# Fitting a nanobody to a helix and its neighboring loops on a response regulator

How does a binder grip a surface where greasy side chains sit among charged and polar ones? That was the problem posed by this site on a response regulator from Candidatus Binatus sp. Covering its isoleucine and leucines could be rewarding, but stripping water from the nearby aspartates, serines and threonines would carry a cost unless they found new partners.

The target sequence, possibly one domain of the full protein: MAVRVLIADSSGITRDTIRSHLECAGCQVVAETVTVAQTIDLVRTTRPDVVTLDIGLRRAQGVDALSLFRTIRRASPATSIVVIGASQSSDNQRIYRRKGALECIAEPLDSFGLKRMWRRLSDTYPELKRSTEAASERRI

The starting nanobody: EVQLVESGGGLVQPGRSLTLSCAASGFTIDNYILGWYRQAPGKQRELVAAIYGSFTFYADSVKGRFTISRDNAKNSIYLQMNSLRPEDTALYYCAADRRGSVDYYWGQGTQVTVSS

The predicted pose of the binder on its target:
């Protein structure tokens, strides 16, 4: 089965960038959300393997950062969270890593950030490594 | 008042090139995430390329053939399309948004047809 991903980000262009990268790599995007409330609801109902979370969603809606992170983990404890969009100087980035975020990727999301996300996902979900290795061998 | 206006589409033979332009008015593109999308008849709209600052992204189907760029002084976004194929035939749209904002702007589109 494909790795199931929920993308939470207020930017449509950013969500489409993440979707294109992840689907090309063999993931299935099962939901996209633009608000904190949508994210909590759809994490609960779709139970994804991974959430890519724009941490900036919390600012516009007055939600405490750790509260949002904890709520997602409580709603679906098996879900891995990739935090996107926090600045490199943010203490929140270190806090999320210590609290068990799979990866933290700074703004702007670029080719290096996408590669780090892929590396962490493939380490966590071995089925992605097998798919990637098979595709690479065919290209040779 | 806000507008994105695409131009430069047309009918071309396979293997040829086109440059699409998108002029923005009513806002400045400097701090926006900018993109080109396309939609072929009966298909979903798909992201072709995006640019934010100096960062660029390309869909695998166009990587190496298409180049997105911007000119902040002209408030304009461009898509250079080389080595065009029949499967590139679509209505091409430019788009702009910002993270944390409700501003999400679209153009009306410019048609690109690649046919023998």

All structures and outcomes here came from a computational model, so they are plausible predictions that no measurement has confirmed. Residues were numbered sequentially along each chain, without an antibody numbering scheme. A script chose the edits, and each mutant was built on and compared with the best design up to that point, which we will call the baseline.

## A95V

What A95V produced was weaker predicted binding. Ala95, at the base of the binder's CDR3, only grazed target Ile13, whereas valine packed against it. However, binder Tyr104 lost its own contact with Ile13, and binder Leu47 came off target Thr17. The branched side chain may have crowded its neighbors. Alanine stayed.

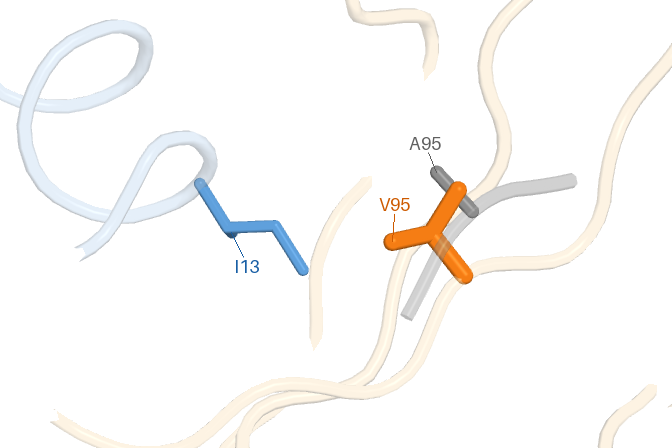
A95V beside target Ile13, with the old side chain in gray, the new one in orange and the target in blue. These views use one predicted model apiece and draw its polar contacts as dashes; the description keeps to bonds found in a majority of the models.

## D97S

In the model, D97S seemed unfavorable to binding. Asp97 in CDR3 had hydrogen-bonded to target Ser11 and to the backbone of Gly12 and Ile13, where a helix begins. Exposed backbone NH groups make such places natural partners for a carboxylate. Serine still touched Ile13 but made none of these bonds, and new contacts elsewhere apparently could not compensate. The edit was dropped.

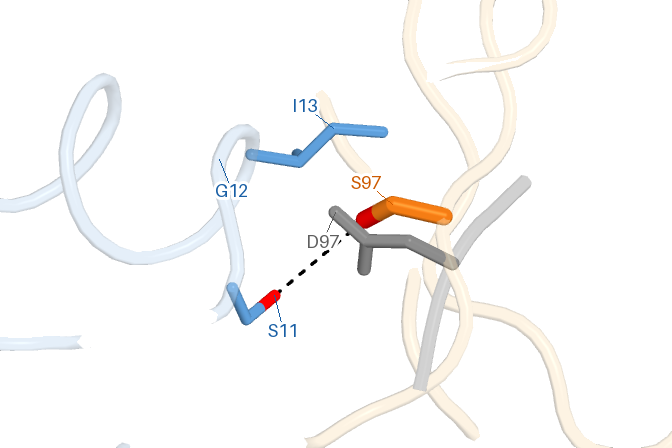
D97S beside target Ser11, Gly12 and Ile13.

## F55G

The F55G mutant was compared with the baseline, and its predicted binding was judged better. Phe55 in CDR2 had rested against target Asp110, which glycine hardly reached. Meanwhile, binder Tyr52 left target Pro108 to pack against Leu109 and Thr17, hydrogen-bonding to the latter. Removing the ring may have let the loop settle more comfortably. F55G was carried forward.

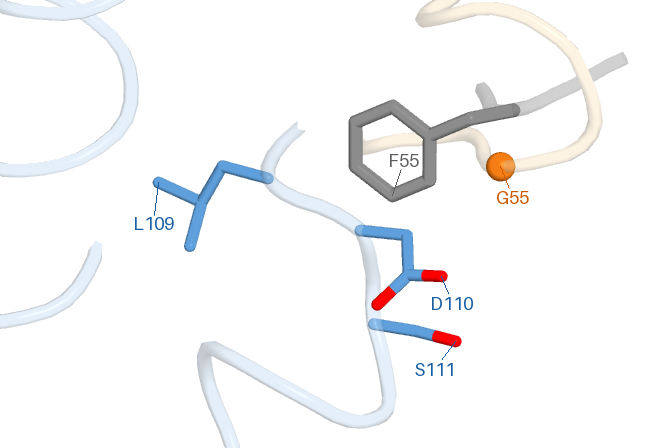
F55G near target Leu109, Asp110 and Ser111.

## S101Q

S101Q left predicted binding about where it had been. Serine at this CDR3 position merely brushed target Ser10, and glutamine, despite its longer reach, did the same. With no new partner for the amide, there was presumably little to gain. The baseline kept serine.

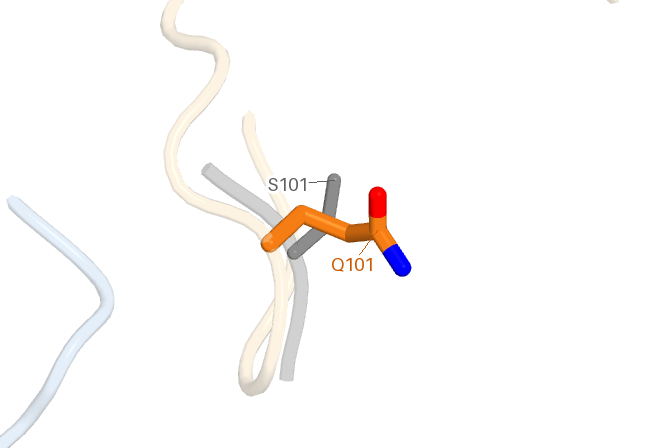
S101Q, with no target residue close enough to be drawn.

## D97H

Placed in the baseline, D97H appeared highly unfavorable to modelled binding. The mutant could not be positioned reliably, so its contacts were unknown. A bulky, mostly neutral ring was probably a poor substitute for the compact carboxylate at the start of the target helix. Aspartate remained.

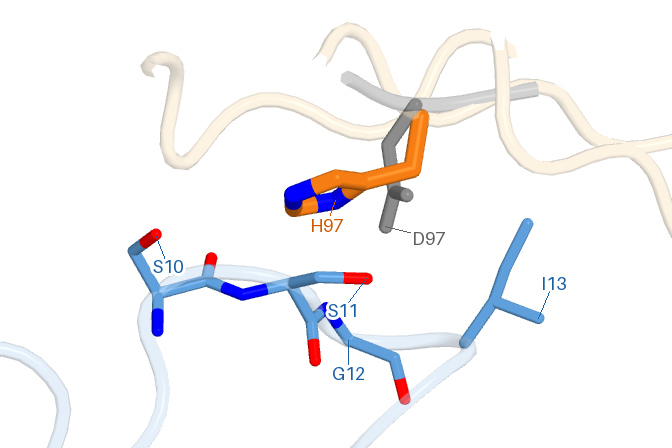
D97H laid onto the baseline's pose, with target Ser10, Ser11, Gly12 and Ile13.

## F57G + Y104F

Against the baseline, F57G + Y104F was judged far worse in predicted binding. Phe57 in CDR2 had lain across target Thr17 and Ser20, while glycine made no lasting contact. The binder shifted, and its Tyr52 lost the hydrogen bond to target Thr17. In CDR3, Phe104 covered target Gly12 and Ile13 as tyrosine had. That cast suspicion on F57G, though neither edit was tested alone. Both were discarded.

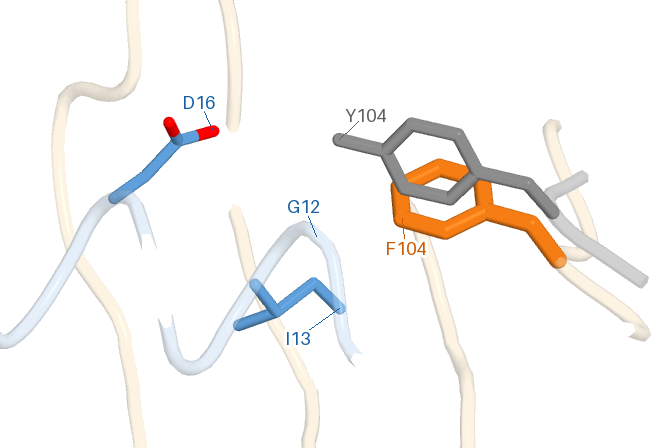
The Y104F edit beside target Gly12, Ile13 and Asp16.

## D97Q

What D97Q produced was weaker computed binding. Glutamine actually preserved the hydrogen bonds to target Ser11 and the backbone of Gly12 and Ile13, but binder Tyr52 lost its hold on target Thr17 and Leu109. Perhaps a neutral amide suited the helix's partially positive end less well, or its extra length nudged the binder. The baseline stood.

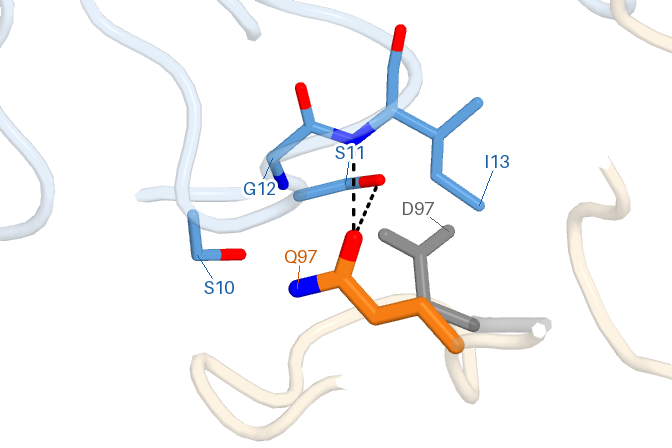
D97Q near target Ser10, Ser11, Gly12 and Ile13.

## I33Y + D97Q

Together, I33Y + D97Q seemed very damaging to predicted binding. No trustworthy arrangement of the complex emerged. Ile33 in CDR1 had packed against target Ile13, a residue that binder Asp97 also touched. Since D97Q alone had cost less, tyrosine likely added to the damage, perhaps by overfilling that shared space. Neither edit was kept.

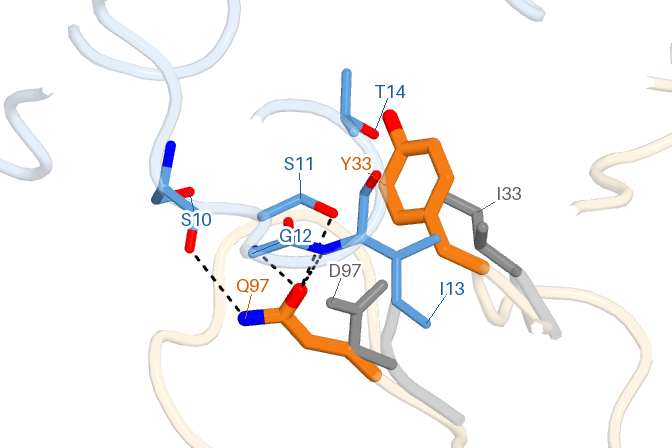
I33Y + D97Q with the target stretch from Ser10 to Thr14.

## R99H

The R99H mutant was judged roughly equivalent to the baseline in modelled binding. Arg99 in CDR3 had formed salt bridges with target Asp54 and Glu107. Histidine instead hydrogen-bonded to target Asp9 and Glu107 and leaned on Ser11, while binder Asp60 reached target Cys24. One set of contacts apparently offset the other, and the edit was not adopted.

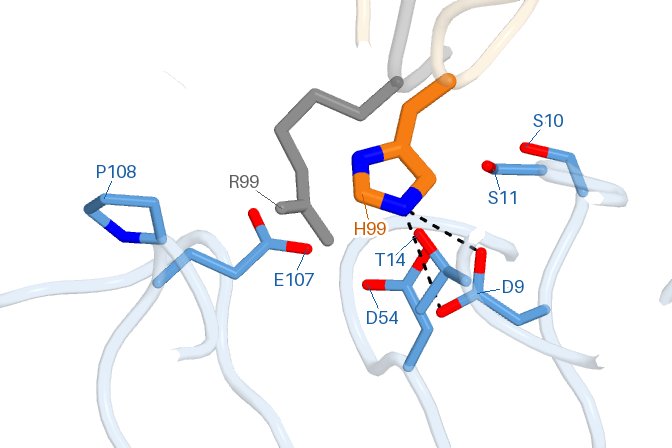
R99H among target Asp9, Ser11, Asp54, Glu107 and their neighbors.

## D97R

D97R produced much weaker predicted binding. The model found no dependable placement, leaving us to reason from chemistry. Arginine would bring a long, positive side chain to the helix end where aspartate had accepted hydrogen bonds, a likely mismatch in both size and charge. It was set aside.

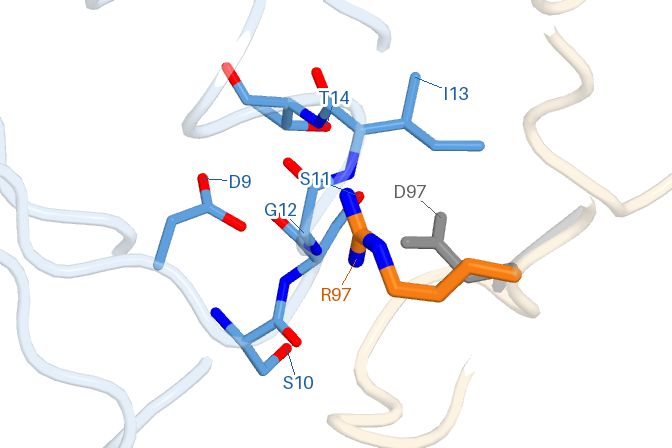
D97R laid onto the baseline's pose, with the target stretch from Asp9 to Thr14.

## A50L + G100T

The pair A50L + G100T appeared strongly unfavorable to computed binding. Ala50 in CDR2 had sat just within reach of target Ile13 and Thr17, and the backbone of Gly100 in CDR3 had hydrogen-bonded to target Ser10. Leucine might have lacked room, or threonine might have strained the loop. Without a credible complex or separate mutants, the cause stayed open. Both edits were dropped.

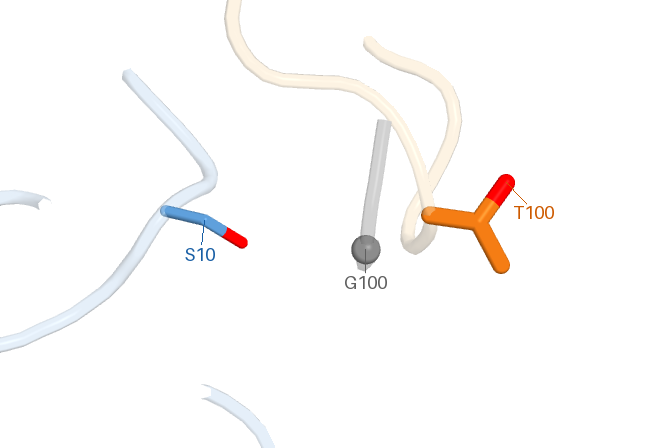
The G100T edit laid onto the baseline's pose, beside target Ser10.

## D97Y + Y104Q

When D97Y + Y104Q was weighed against the baseline, its predicted binding was far worse. Both original CDR3 residues had engaged target Gly12 and Ile13, and the mutant's placement was too uncertain to show what survived. Losing aspartate fitted the earlier setbacks at position 97, but glutamine's share could not be separated. The baseline was unchanged.

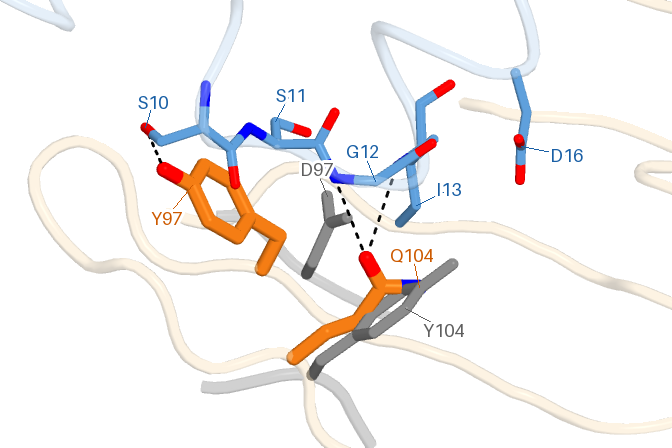
D97Y + Y104Q near target Ser10, Ser11, Gly12, Ile13 and Asp16.

## D30S

What D30S produced was essentially unaltered binding in the model. Neither aspartate nor serine at this CDR1 position touched the target consistently, which probably explained the indifference. Binder Tyr52 slipped off target Leu109 without evident cost. The edit was not carried forward.

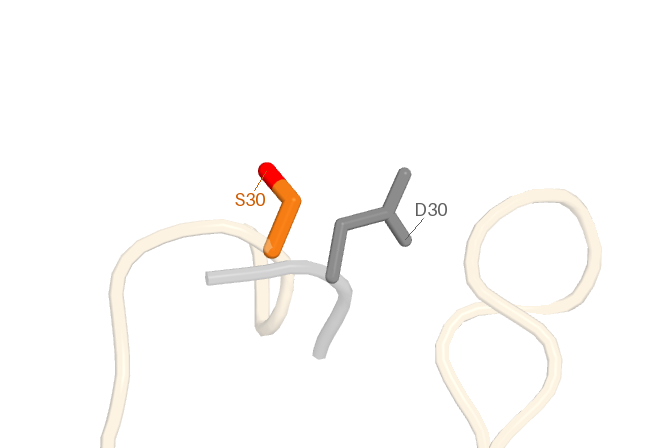
D30S, with no target residue near enough to appear.

## R99K

R99K, placed in the baseline, seemed favorable to predicted binding. Lysine kept arginine's salt bridges to target Asp54 and Glu107, added one to Asp9, and packed against Asp9, Ser11 and Thr14. Its compact charged tip may have fitted among these acids better than arginine's broad, flat group, while supplying a charge that histidine largely lacked. R99K joined F55G in the baseline.

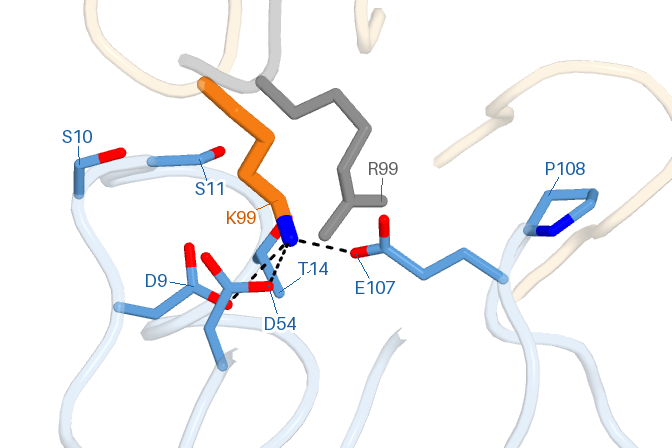
R99K among target Asp9, Ser11, Thr14, Asp54, Glu107 and their neighbors.

## I33Q + A59L

The I33Q + A59L mutant was judged worse than this new baseline in computed binding. Binder Gln33 exchanged isoleucine's contact with target Ile13 for hydrogen bonds to Ser11 and Thr14. In CDR2, Leu59 skimmed target Ser20, where alanine had made no regular contact. The new bonds may not have repaid the lost hydrophobic packing, although either edit could have contributed. Neither was retained.

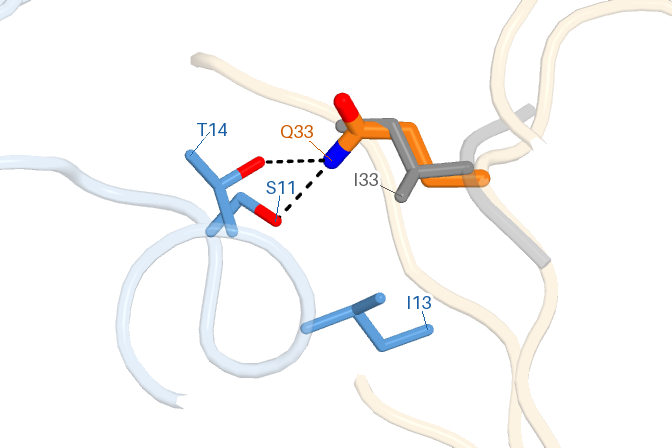
The I33Q edit beside target Ser11, Ile13 and Thr14.

## Y104W

Y104W produced little change in predicted binding. Tryptophan covered target Gly12 and Ile13 as tyrosine had, but lacked the hydrogen bond that tyrosine made to the Ile13 backbone in this baseline. Binder Val102 gained contact with target Val34. The larger ring apparently offered no net advantage, so it was passed over.

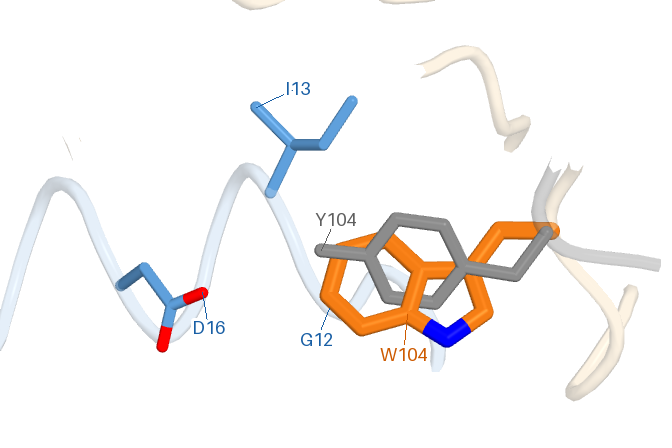
Y104W beside target Gly12, Ile13 and Asp16.

## Y52N + Y104R

In combination, Y52N + Y104R appeared favorable to modelled binding. Binder Arg104 still lay against target Gly12 and Ile13. It gave up tyrosine's hydrogen bond but formed a salt bridge with target Asp16, despite approaching the like charge of target Arg15.

In CDR2, Asn52 touched target Pro108, where Tyr52 had also been resting in this baseline. Binder Thr56 gained a backbone-to-backbone hydrogen bond with target Ser111, and binder Val102 met target Val34. The salt bridge was an appealing explanation, but both loops gained contacts and neither edit was isolated. Both were carried forward.

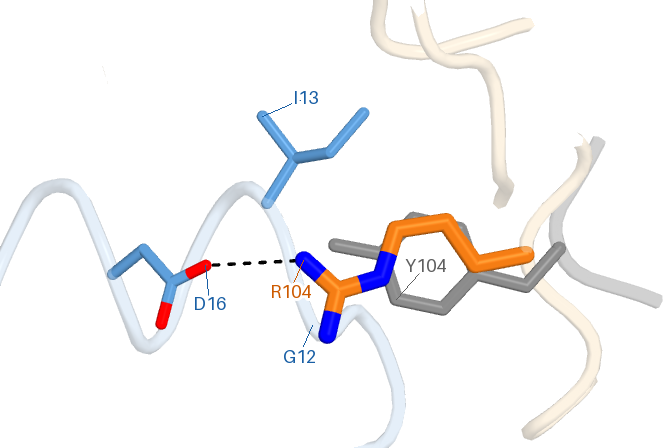
The Y104R edit near target Gly12, Ile13 and Asp16.

## What this target asked of a binder

The best design overall carried Y52N + F55G + R99K + Y104R. Its predicted binding was far better than that of the starting nanobody, and its interface was modelled with confidence.

The final sequence: EVQLVESGGGLVQPGRSLTLSCAASGFTIDNYILGWYRQAPGKQRELVAAINGSGTFYADSVKGRFTISRDNAKNSIYLQMNSLRPEDTALYYCAADRKGSVDRYWGQGTQVTVSS

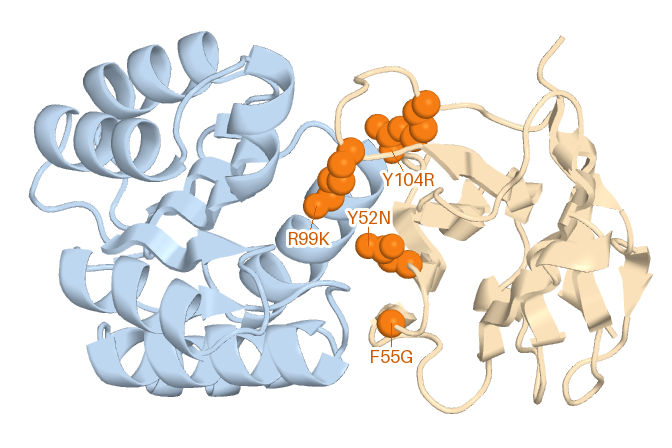
The whole final complex, with the target in pale blue, the binder in pale orange and the side chains changed from the start as orange spheres.

The predictions favored a CDR3 that matched the target's local charges. At binder position 97, that meant a short, negative aspartate facing target Ser11 and the start of the helix. At position 99, it meant lysine reaching the acidic cluster, with salt bridges to target Asp9 and Asp54 persisting in the final complex. Position 104 accepted tyrosine or tryptophan over target Gly12 and Ile13, while arginine, which also reached Asp16, was favored in company with Asn52.

Along the helix, the favored designs kept hydrophobic packing, with binder Ile33 on target Ile13 and binder Phe57 across target Thr17, Ser20 and Leu114. Framework residues Tyr37, Leu47 and Asp60 also made contacts in the final complex, but their importance went untested. At binder position 55, glycine was preferred to phenylalanine.

The predictions argued most consistently against replacing binder Asp97, even with a glutamine that kept its hydrogen bonds. They also discouraged valine at binder position 95 and, on the less certain evidence of paired edits, replacing Ile33, removing the Phe57 ring or enlarging Ala50 and Gly100 together. Overall, they favored well-placed charges beside snug hydrophobic contacts, with no extra bulk crowding target Ile13.